# A nanobody against the sulphur oxidation protein SoxZ

The target was a sulphur oxidation protein SoxZ domain-containing protein from Undibacterium.

Target sequence: MIAVTFKRQNDYLEMTLSIDNPFRDDSAVQAKSGKVNYRNFVQELSVTCNDRVLLSAQFNPGMASHPNLIFRSKHVLKKDNIKVEWLDNSGKTAIENFPVTI

Starting nanobody, numbered sequentially rather than by an antibody scheme: EVQLVESGGGLVQPGGSLTLSCAASGSTSSINWMAWYRQAPGKKRELVAGIFRTGIPDYMDSVKGRFTISRDNAKNSVYLQMNSLRAEDTAVYYCAAKALTRSGRFKTYWGQGTLVTVSS

In silico complex, binder last:
């Protein structure tokens, strides 16, 4: 699950992108086997607004299960749409959209 | 743009080994994920193994322990070492790459395929 929240400042919009990957907590099963088995998780993502890239990020399987990415832009306005496209560990992609209300 | 060229397919007996190679050319610096897919006659194309630029691999269950994917980032190449081959591994094997474009979109590139036949 991916969520984006907004905080407007005078000169910019602050965005917090939160990723919730509940299958990352399969570490107990992996610890029993002595092998690291990667489950479905987001490995790379891109955040855009009006075809302008705001952020790209890569994730490793050992990172926290609930990472938060905080980023800012002077070019994101009320009624714009924040598009998040992500690539998971199986090579699948998906797009999620977050309209800007502030 | 990215072009992918596979090589190394052929005829092999059950229990045998084969190494597939895929070389990427063009705008290769944007490629994060490379993979091998396969498609047997009358079947859907399926992921066999994938690998990130960091070298972290992922495998389908039926090939774990038999196949090894590896990557040479300096040569923009990915390899699939196939051991203990079985008749069910017979397929056309396709190299794939996913790259983040300048517009922030992921795009998938495919090779032409290389045939692997496992037959006694």

All structures and binding outcomes here were predicted by computation, and none was measured in an experiment.

## CDR1 and its neighbouring loops

Round 1 made the CDR1 mutation W33Q, and the variant ranked far lower than the starting design, which remained the template, the best design so far. The binder's Trp33 had rested against the target's Ser90 and Gly91, where a loop runs into a strand. With glutamine, the nanobody could not be placed reliably. Glycine leaves its backbone exposed to a broad, flat ring, and a flexible amide was probably a poor substitute for that cover.

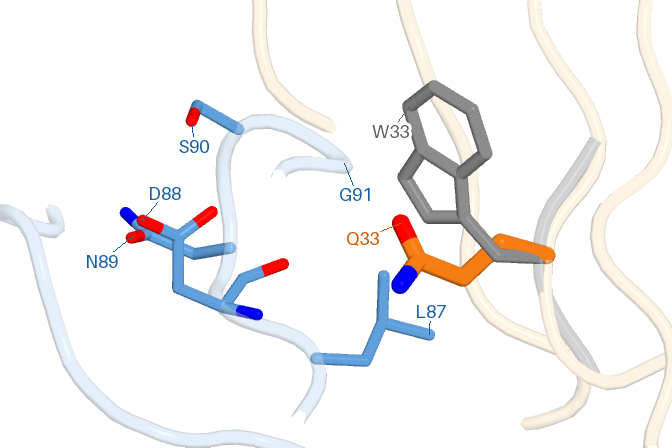
W33Q, laid onto the earlier design's pose, beside target residues Leu87 to Gly91, with the old side chain gray, the new one orange and the target's residues blue. Throughout, dashed lines are the polar contacts of just the one model drawn; only those that persist from model to model count as bonds in the text.

Round 2 tried W33Q/D58Q, which was far inferior by the score. In CDR2, Asp58 had only grazed the target's Asn89 and Ser90. Replacing it with a neutral amide did not make up for the missing tryptophan, and again no dependable complex emerged. The effect of D58Q itself could not be separated out.

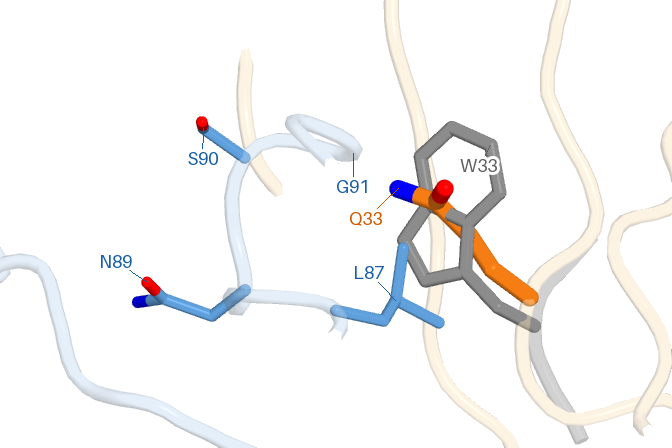
W33Q in round 2, with the target's Leu87, Asn89, Ser90 and Gly91.

In round 3, S103D made the nanobody far less likely to bind, by the model. Ser103 in CDR3 had made only glancing contact with the target's Thr48 and Val53, yet the aspartate variant had no well-defined position on the target. Such light contacts did not explain the result, although the added charge may have disturbed the loop's shape.

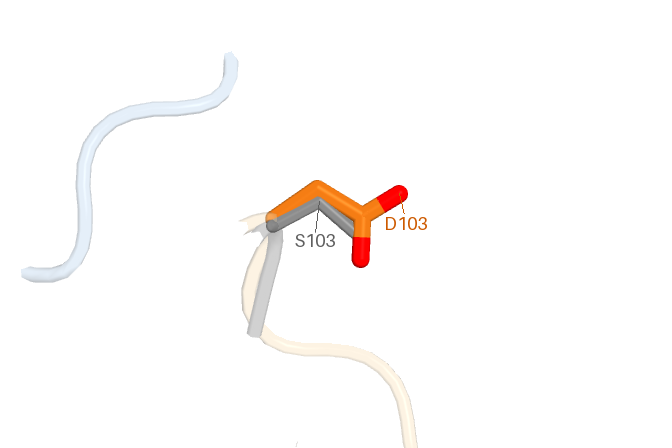
S103D, with no target residue near enough to be drawn.

Round 4 introduced N32P/F106L, and predicted affinity decreased sharply. The binder's Asn32 had hydrogen-bonded to the target's Glu44, while Phe106 in CDR3 had lain across the target's strand residues Glu44, Glu85, Trp86, Leu87 and Thr93. The variant yielded no trustworthy arrangement. Proline cannot donate a hydrogen bond and leucine lacks a flat aromatic face, so either mutation, or both, could have been responsible.

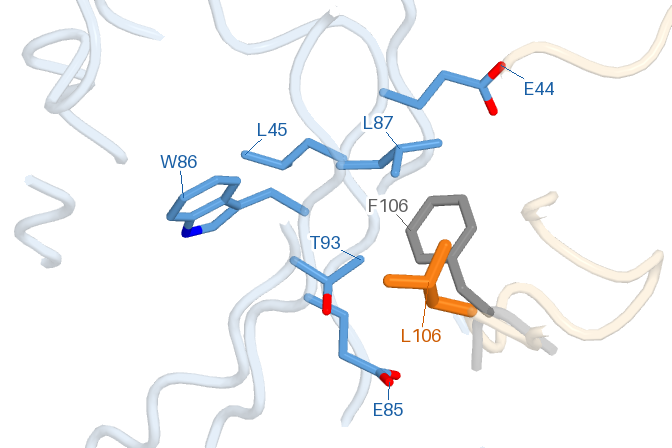
F106L among the target's Glu44, Leu45, Glu85, Trp86, Leu87 and Thr93.

The pair in round 5, F52A/K98R, ranked far worse. Phe52 in CDR2 had touched the target's Gln43 and Asn89. Lys98 in CDR3 had lain along the target's Leu87 and Gly91 and hydrogen-bonded to the Gly91 backbone. With one side chain shortened and the other enlarged, the binding mode became uncertain, and this round alone could not divide the blame.

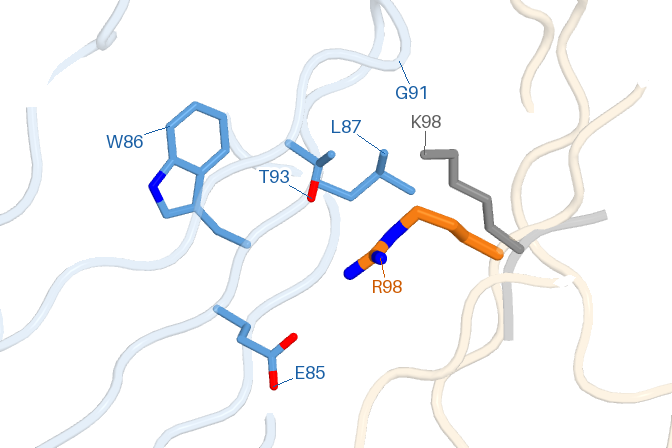
K98R near the target's Glu85, Trp86, Leu87, Gly91 and Thr93.

Round 6 made N32S, which ranked higher and became the template. Like the asparagine before it, the binder's Ser32 hydrogen-bonded to the target's Glu44, a hydroxyl being a good donor to a carboxylate. Elsewhere, the binder's Phe52 gained contact with the target's Leu87. The shorter side chain may have kept the polar link while letting the surrounding surfaces fit more closely.

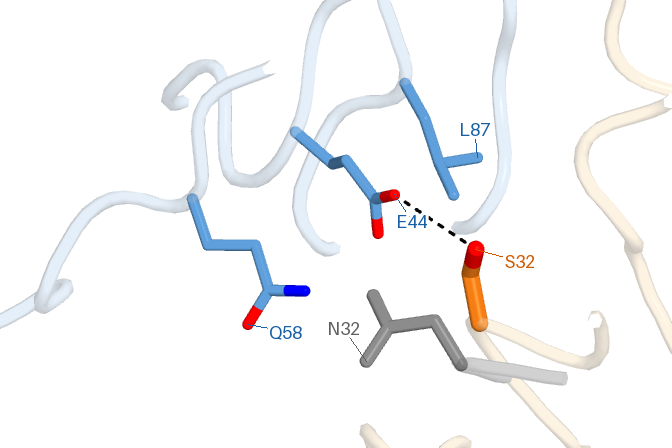
N32S with the target's Glu44, Gln58 and Leu87.

## CDR3 over the target's strands

Round 7 tested K98R alone, and the variant was far inferior to the new template by the score. The binder's Lys98 had contacted the target's Leu87, Gly91 and Thr93, with its hydrogen bond to the Gly91 backbone intact. Arginine preserved the positive charge but gave no reliable complex, suggesting that the site suited lysine's slim chain and compact tip better than a wide guanidinium group. K98R could therefore have accounted for round 5 without any harm from F52A.

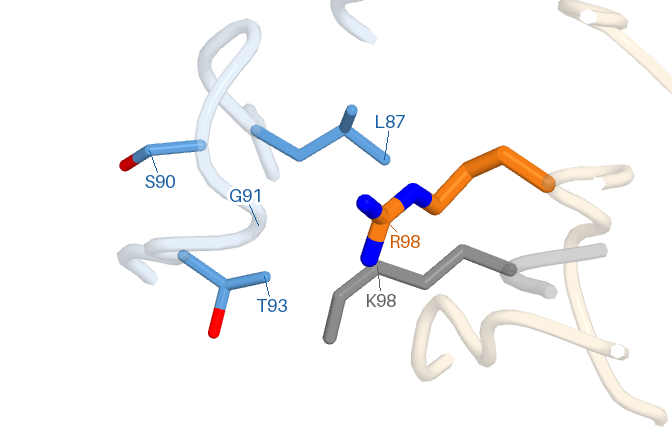
K98R beside the target's Leu87, Ser90, Gly91 and Thr93.

With F106N in round 8, predicted affinity decreased steeply. The binder's Phe106 had covered the target's Glu44, Glu85, Trp86, Leu87 and Thr93, and its backbone had hydrogen-bonded to Glu85. The asparagine variant could not be positioned with confidence. Even polar residues offer carbon surface for a ring to lie on, and a small amide probably could not cover this patch.

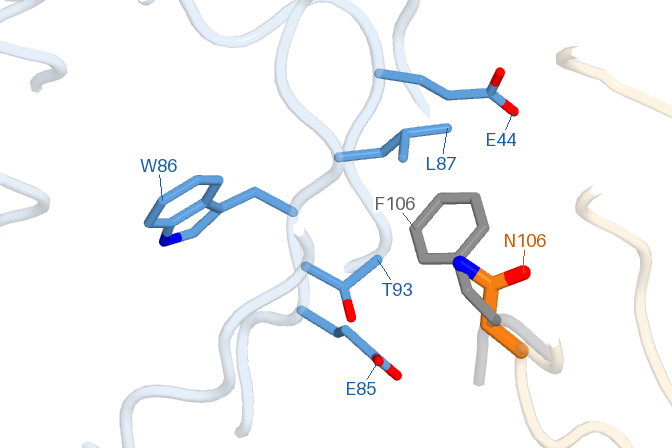
F106N, laid onto the earlier design's pose, with the target's Glu44, Glu85, Trp86, Leu87 and Thr93.

## CDR2 beside the target's loops

Round 9 made I56V, which ranked about the same, so the template kept isoleucine. Both the binder's Ile56 and its replacement sat against the target's Pro61. Valine is a carbon smaller but similarly branched and nonpolar, which seemed sufficient for meeting the proline ring.

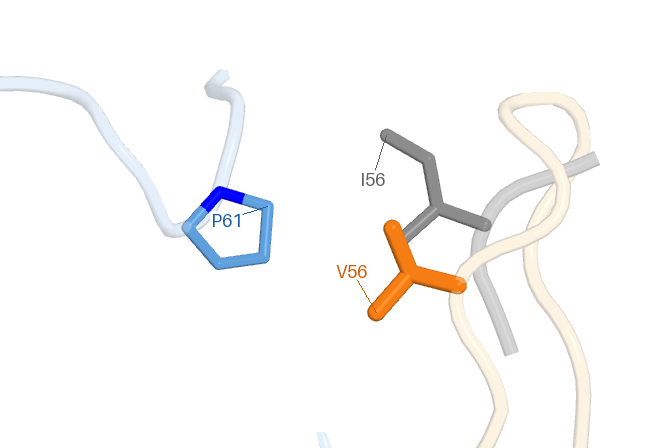
I56V next to the target's Pro61.

In round 10, T54E/D58T was more likely to bind, by the model, and both mutations entered the template. Neither threonine nor glutamate at binder position 54 held a consistent contact with the target. The binder's Asp58 had only brushed the target's Asn89, whereas Thr58 hydrogen-bonded to that residue's backbone. The binder's Phe52 also picked up contact with the target's Asp88. A hydroxyl can donate to a backbone carbonyl, as a charged carboxylate cannot, which offered a plausible explanation, but neither mutation was tested alone and the gain belonged to the pair.

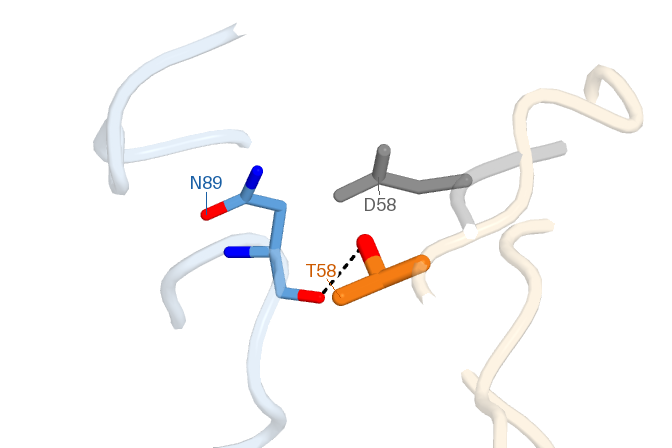
D58T beside the target's Asn89.

## The middle of CDR3

The mutation in round 11, L100I, ranked lower than the template. The binder's Leu100 had leaned on the target's Ser46, while isoleucine only skimmed Ser46 and Glu44. The binder's Arg105 also lost its salt bridge to the target's Glu85, along with its proximity to the like-charged Lys83. Isoleucine branches nearer the backbone than leucine, and that difference in shape may have loosened the packing and shifted the loop.

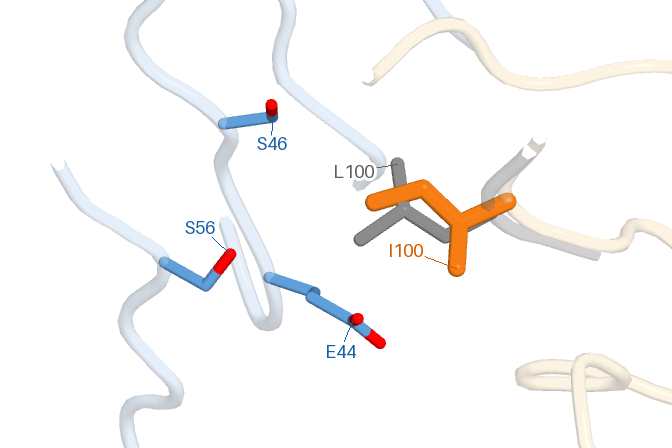
L100I with the target's Glu44, Ser46 and Ser56.

Round 12 introduced G104P, and the design ranked far worse. The backbone of the binder's Gly104 had hydrogen-bonded to the target's Ser46; proline lost that bond and made only faint contact with the target's Glu85. The binder's Arg105 now lay against Ser46, no longer near the target's Lys83 or paired with Glu85, and the backbone bond from the binder's Phe106 to Glu85 disappeared. Proline has no backbone NH and allows few conformations, so it probably reshaped this stretch of CDR3.

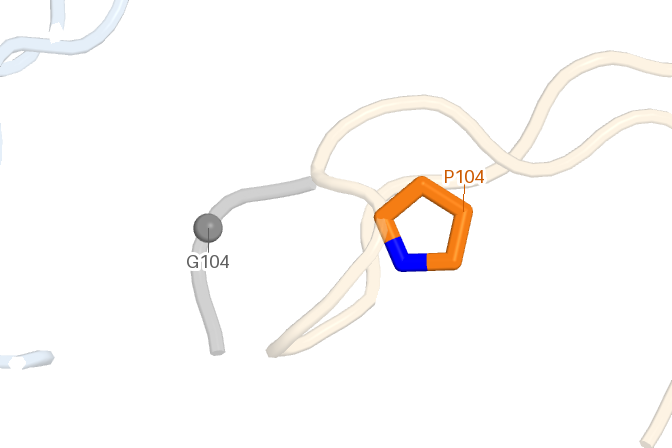
G104P, with the old binder laid onto the new pose and no target residue near enough to be drawn.

For G104H/R105S in round 13, binding was far less likely, by the model. In the template, Gly104 had bonded to the target's Ser46, and Arg105 had paired with the target's Glu85 near Lys83. The variant had no settled placement. Added bulk at position 104 and removal of the salt bridge were both possible causes, and the round could not distinguish them.

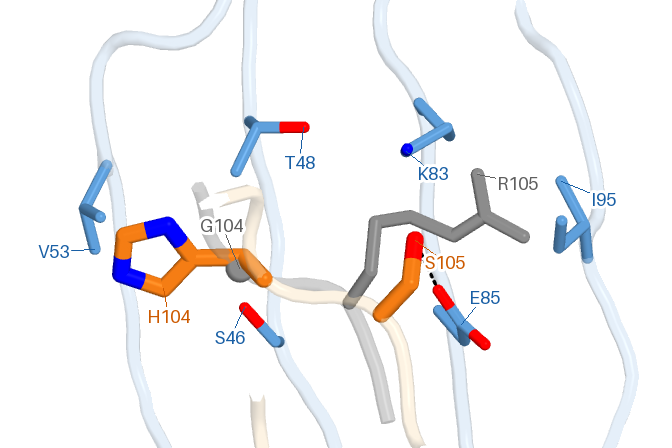
G104H/R105S with the target's Ser46, Thr48, Val53, Lys83, Glu85 and Ile95.

## Contacts across the three CDRs

Round 14 made F52S in CDR2, and predicted affinity increased, making this variant the template. The binder's Phe52 had pressed against the target's Gln43, Leu87, Asp88 and Asn89, whereas serine scarcely reached Gln43. The gains appeared in CDR1: the Ser32 backbone hydrogen-bonded to the target's Gln43, and Trp33 both contacted the target's Asn89 and bonded to its backbone. The binder's Leu47 lost contact with the target's Ser90. The phenyl ring, for all its contacts, may have kept CDR1 from seating fully.

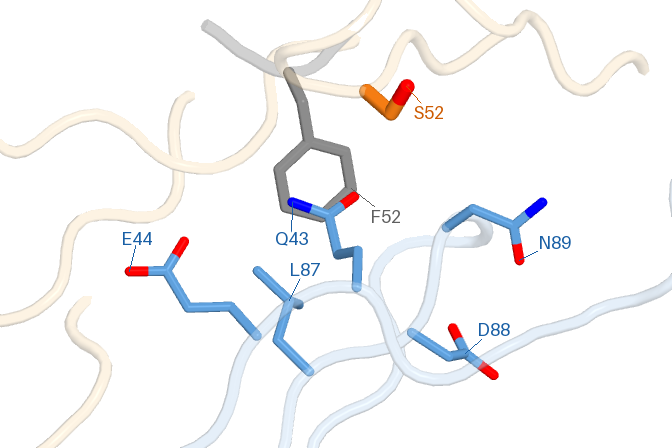
F52S with the target's Gln43, Glu44, Leu87, Asp88 and Asn89.

E54D, in round 15, left predicted affinity essentially unchanged and was not carried forward. By now the binder's Glu54 rested on the target's Asn60, while the shorter aspartate lightly touched the target's Phe59, Asn60 and Pro61. With the charge preserved, side-chain length appeared to matter little here.

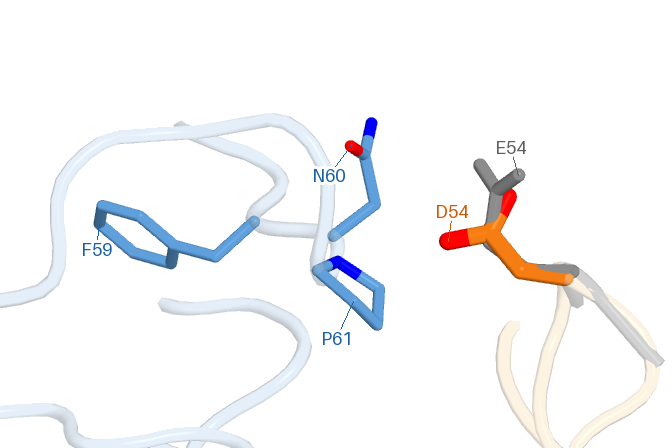
E54D near the target's Phe59, Asn60 and Pro61.

Round 16 tried W33M/G104N, which ranked far lower. The binder's Trp33 had covered the target's Asn89, Ser90 and Gly91; methionine touched Leu87 and Gly91 and lacked the bond to the Asn89 backbone. The binder's Asn104 replaced glycine's backbone bond to the target's Ser46 with a side-chain bond, and reached the target's Thr48 and Val53.

Other contacts shifted too. The binder's Leu47 regained the target's Ser90, and its Thr58 and Lys98 gained hydrogen bonds to the target's Asn89 and Gly91 backbone, respectively. Meanwhile, Arg53, Glu54 and Ile56 in CDR2 lost their respective packing against the target's Gln58, Asn60 and Phe41. This suggested a less favorable seating, which could not be assigned to either mutation alone.

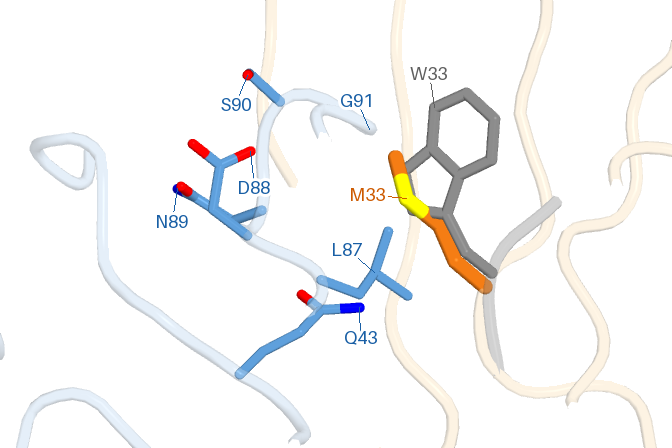
W33M with the target's Gln43 and Leu87 to Gly91.

In round 17, W33Y was inferior by the score. The binder's Tyr33 still covered the target's Asn89, Ser90 and Gly91, but its hydrogen bond went to the backbone of Ser90 instead of Asn89. An aromatic ring thus seemed to preserve much of the packing, while tryptophan's larger surface and the position of its NH probably matched the loop better.

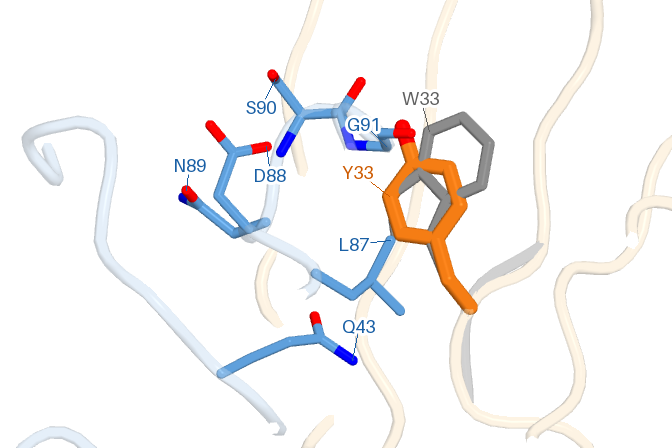
W33Y beside the target's Gln43 and Leu87 to Gly91.

Round 18 made G104Q, and predicted affinity decreased greatly. Like asparagine, the binder's Gln104 traded the backbone bond to the target's Ser46 for a side-chain bond and lay against the target's Thr48 and Val53. The binder's Arg53, Glu54 and Lys98 lost their packing against the target's Gln58, Asn60 and Leu87, respectively. A side chain here apparently gained local contacts at the expense of the wider fit, consistent with the poor ranking of every variant that replaced this glycine.

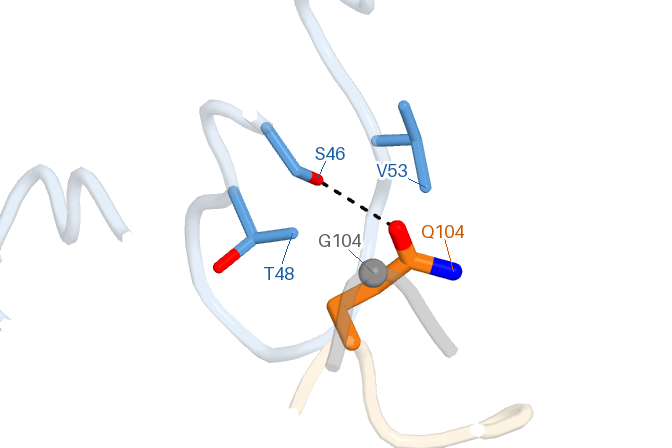
G104Q with the target's Ser46, Thr48 and Val53.

## The interface as a whole

The best design carried N32S/F52S/T54E/D58T. It ranked far higher than the starting nanobody, and its interface was predicted with confidence.

Final sequence: EVQLVESGGGLVQPGGSLTLSCAASGSTSSISWMAWYRQAPGKKRELVAGISREGIPTYMDSVKGRFTISRDNAKNSVYLQMNSLRAEDTAVYYCAAKALTRSGRFKTYWGQGTLVTVSS

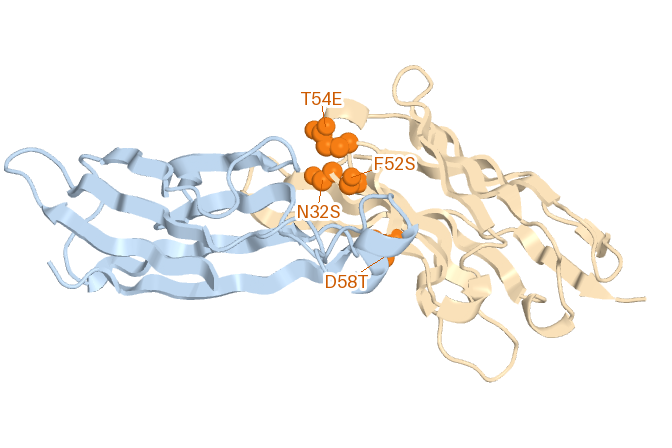
The whole final complex, with the target pale blue, the binder pale orange and the side chains that differ from the start shown as orange spheres.

The predictions favored a binder anchored by Trp33 over the target's Asn89 to Gly91, Phe106 across the target's strands around Glu85 and Leu87, and a slender Lys98 along the target's Leu87 and Gly91. At the target's Ser46, they favored leucine at binder position 100 for packing and glycine at 104 for a close backbone hydrogen bond.

Around these anchors, small polar side chains were preferred: Ser32 bonding to the target's Gln43 and Glu44, Ser52 apparently leaving room for CDR1, and Thr58, introduced together with Glu54, bonding to the target's Asn89 backbone. The binder's Arg53 formed a salt bridge with the target's Glu44 but was never varied. Either acidic residue served at binder position 54, and either isoleucine or valine at 56.

In the binder, the predictions argued against shrinking the aromatic anchors, giving position 104 a side chain, placing aspartate at 103 or keeping a bulky phenyl ring at 52. They also disfavored the seemingly conservative K98R and L100I, which suggested that those positions called for a particular shape as well as a particular chemistry.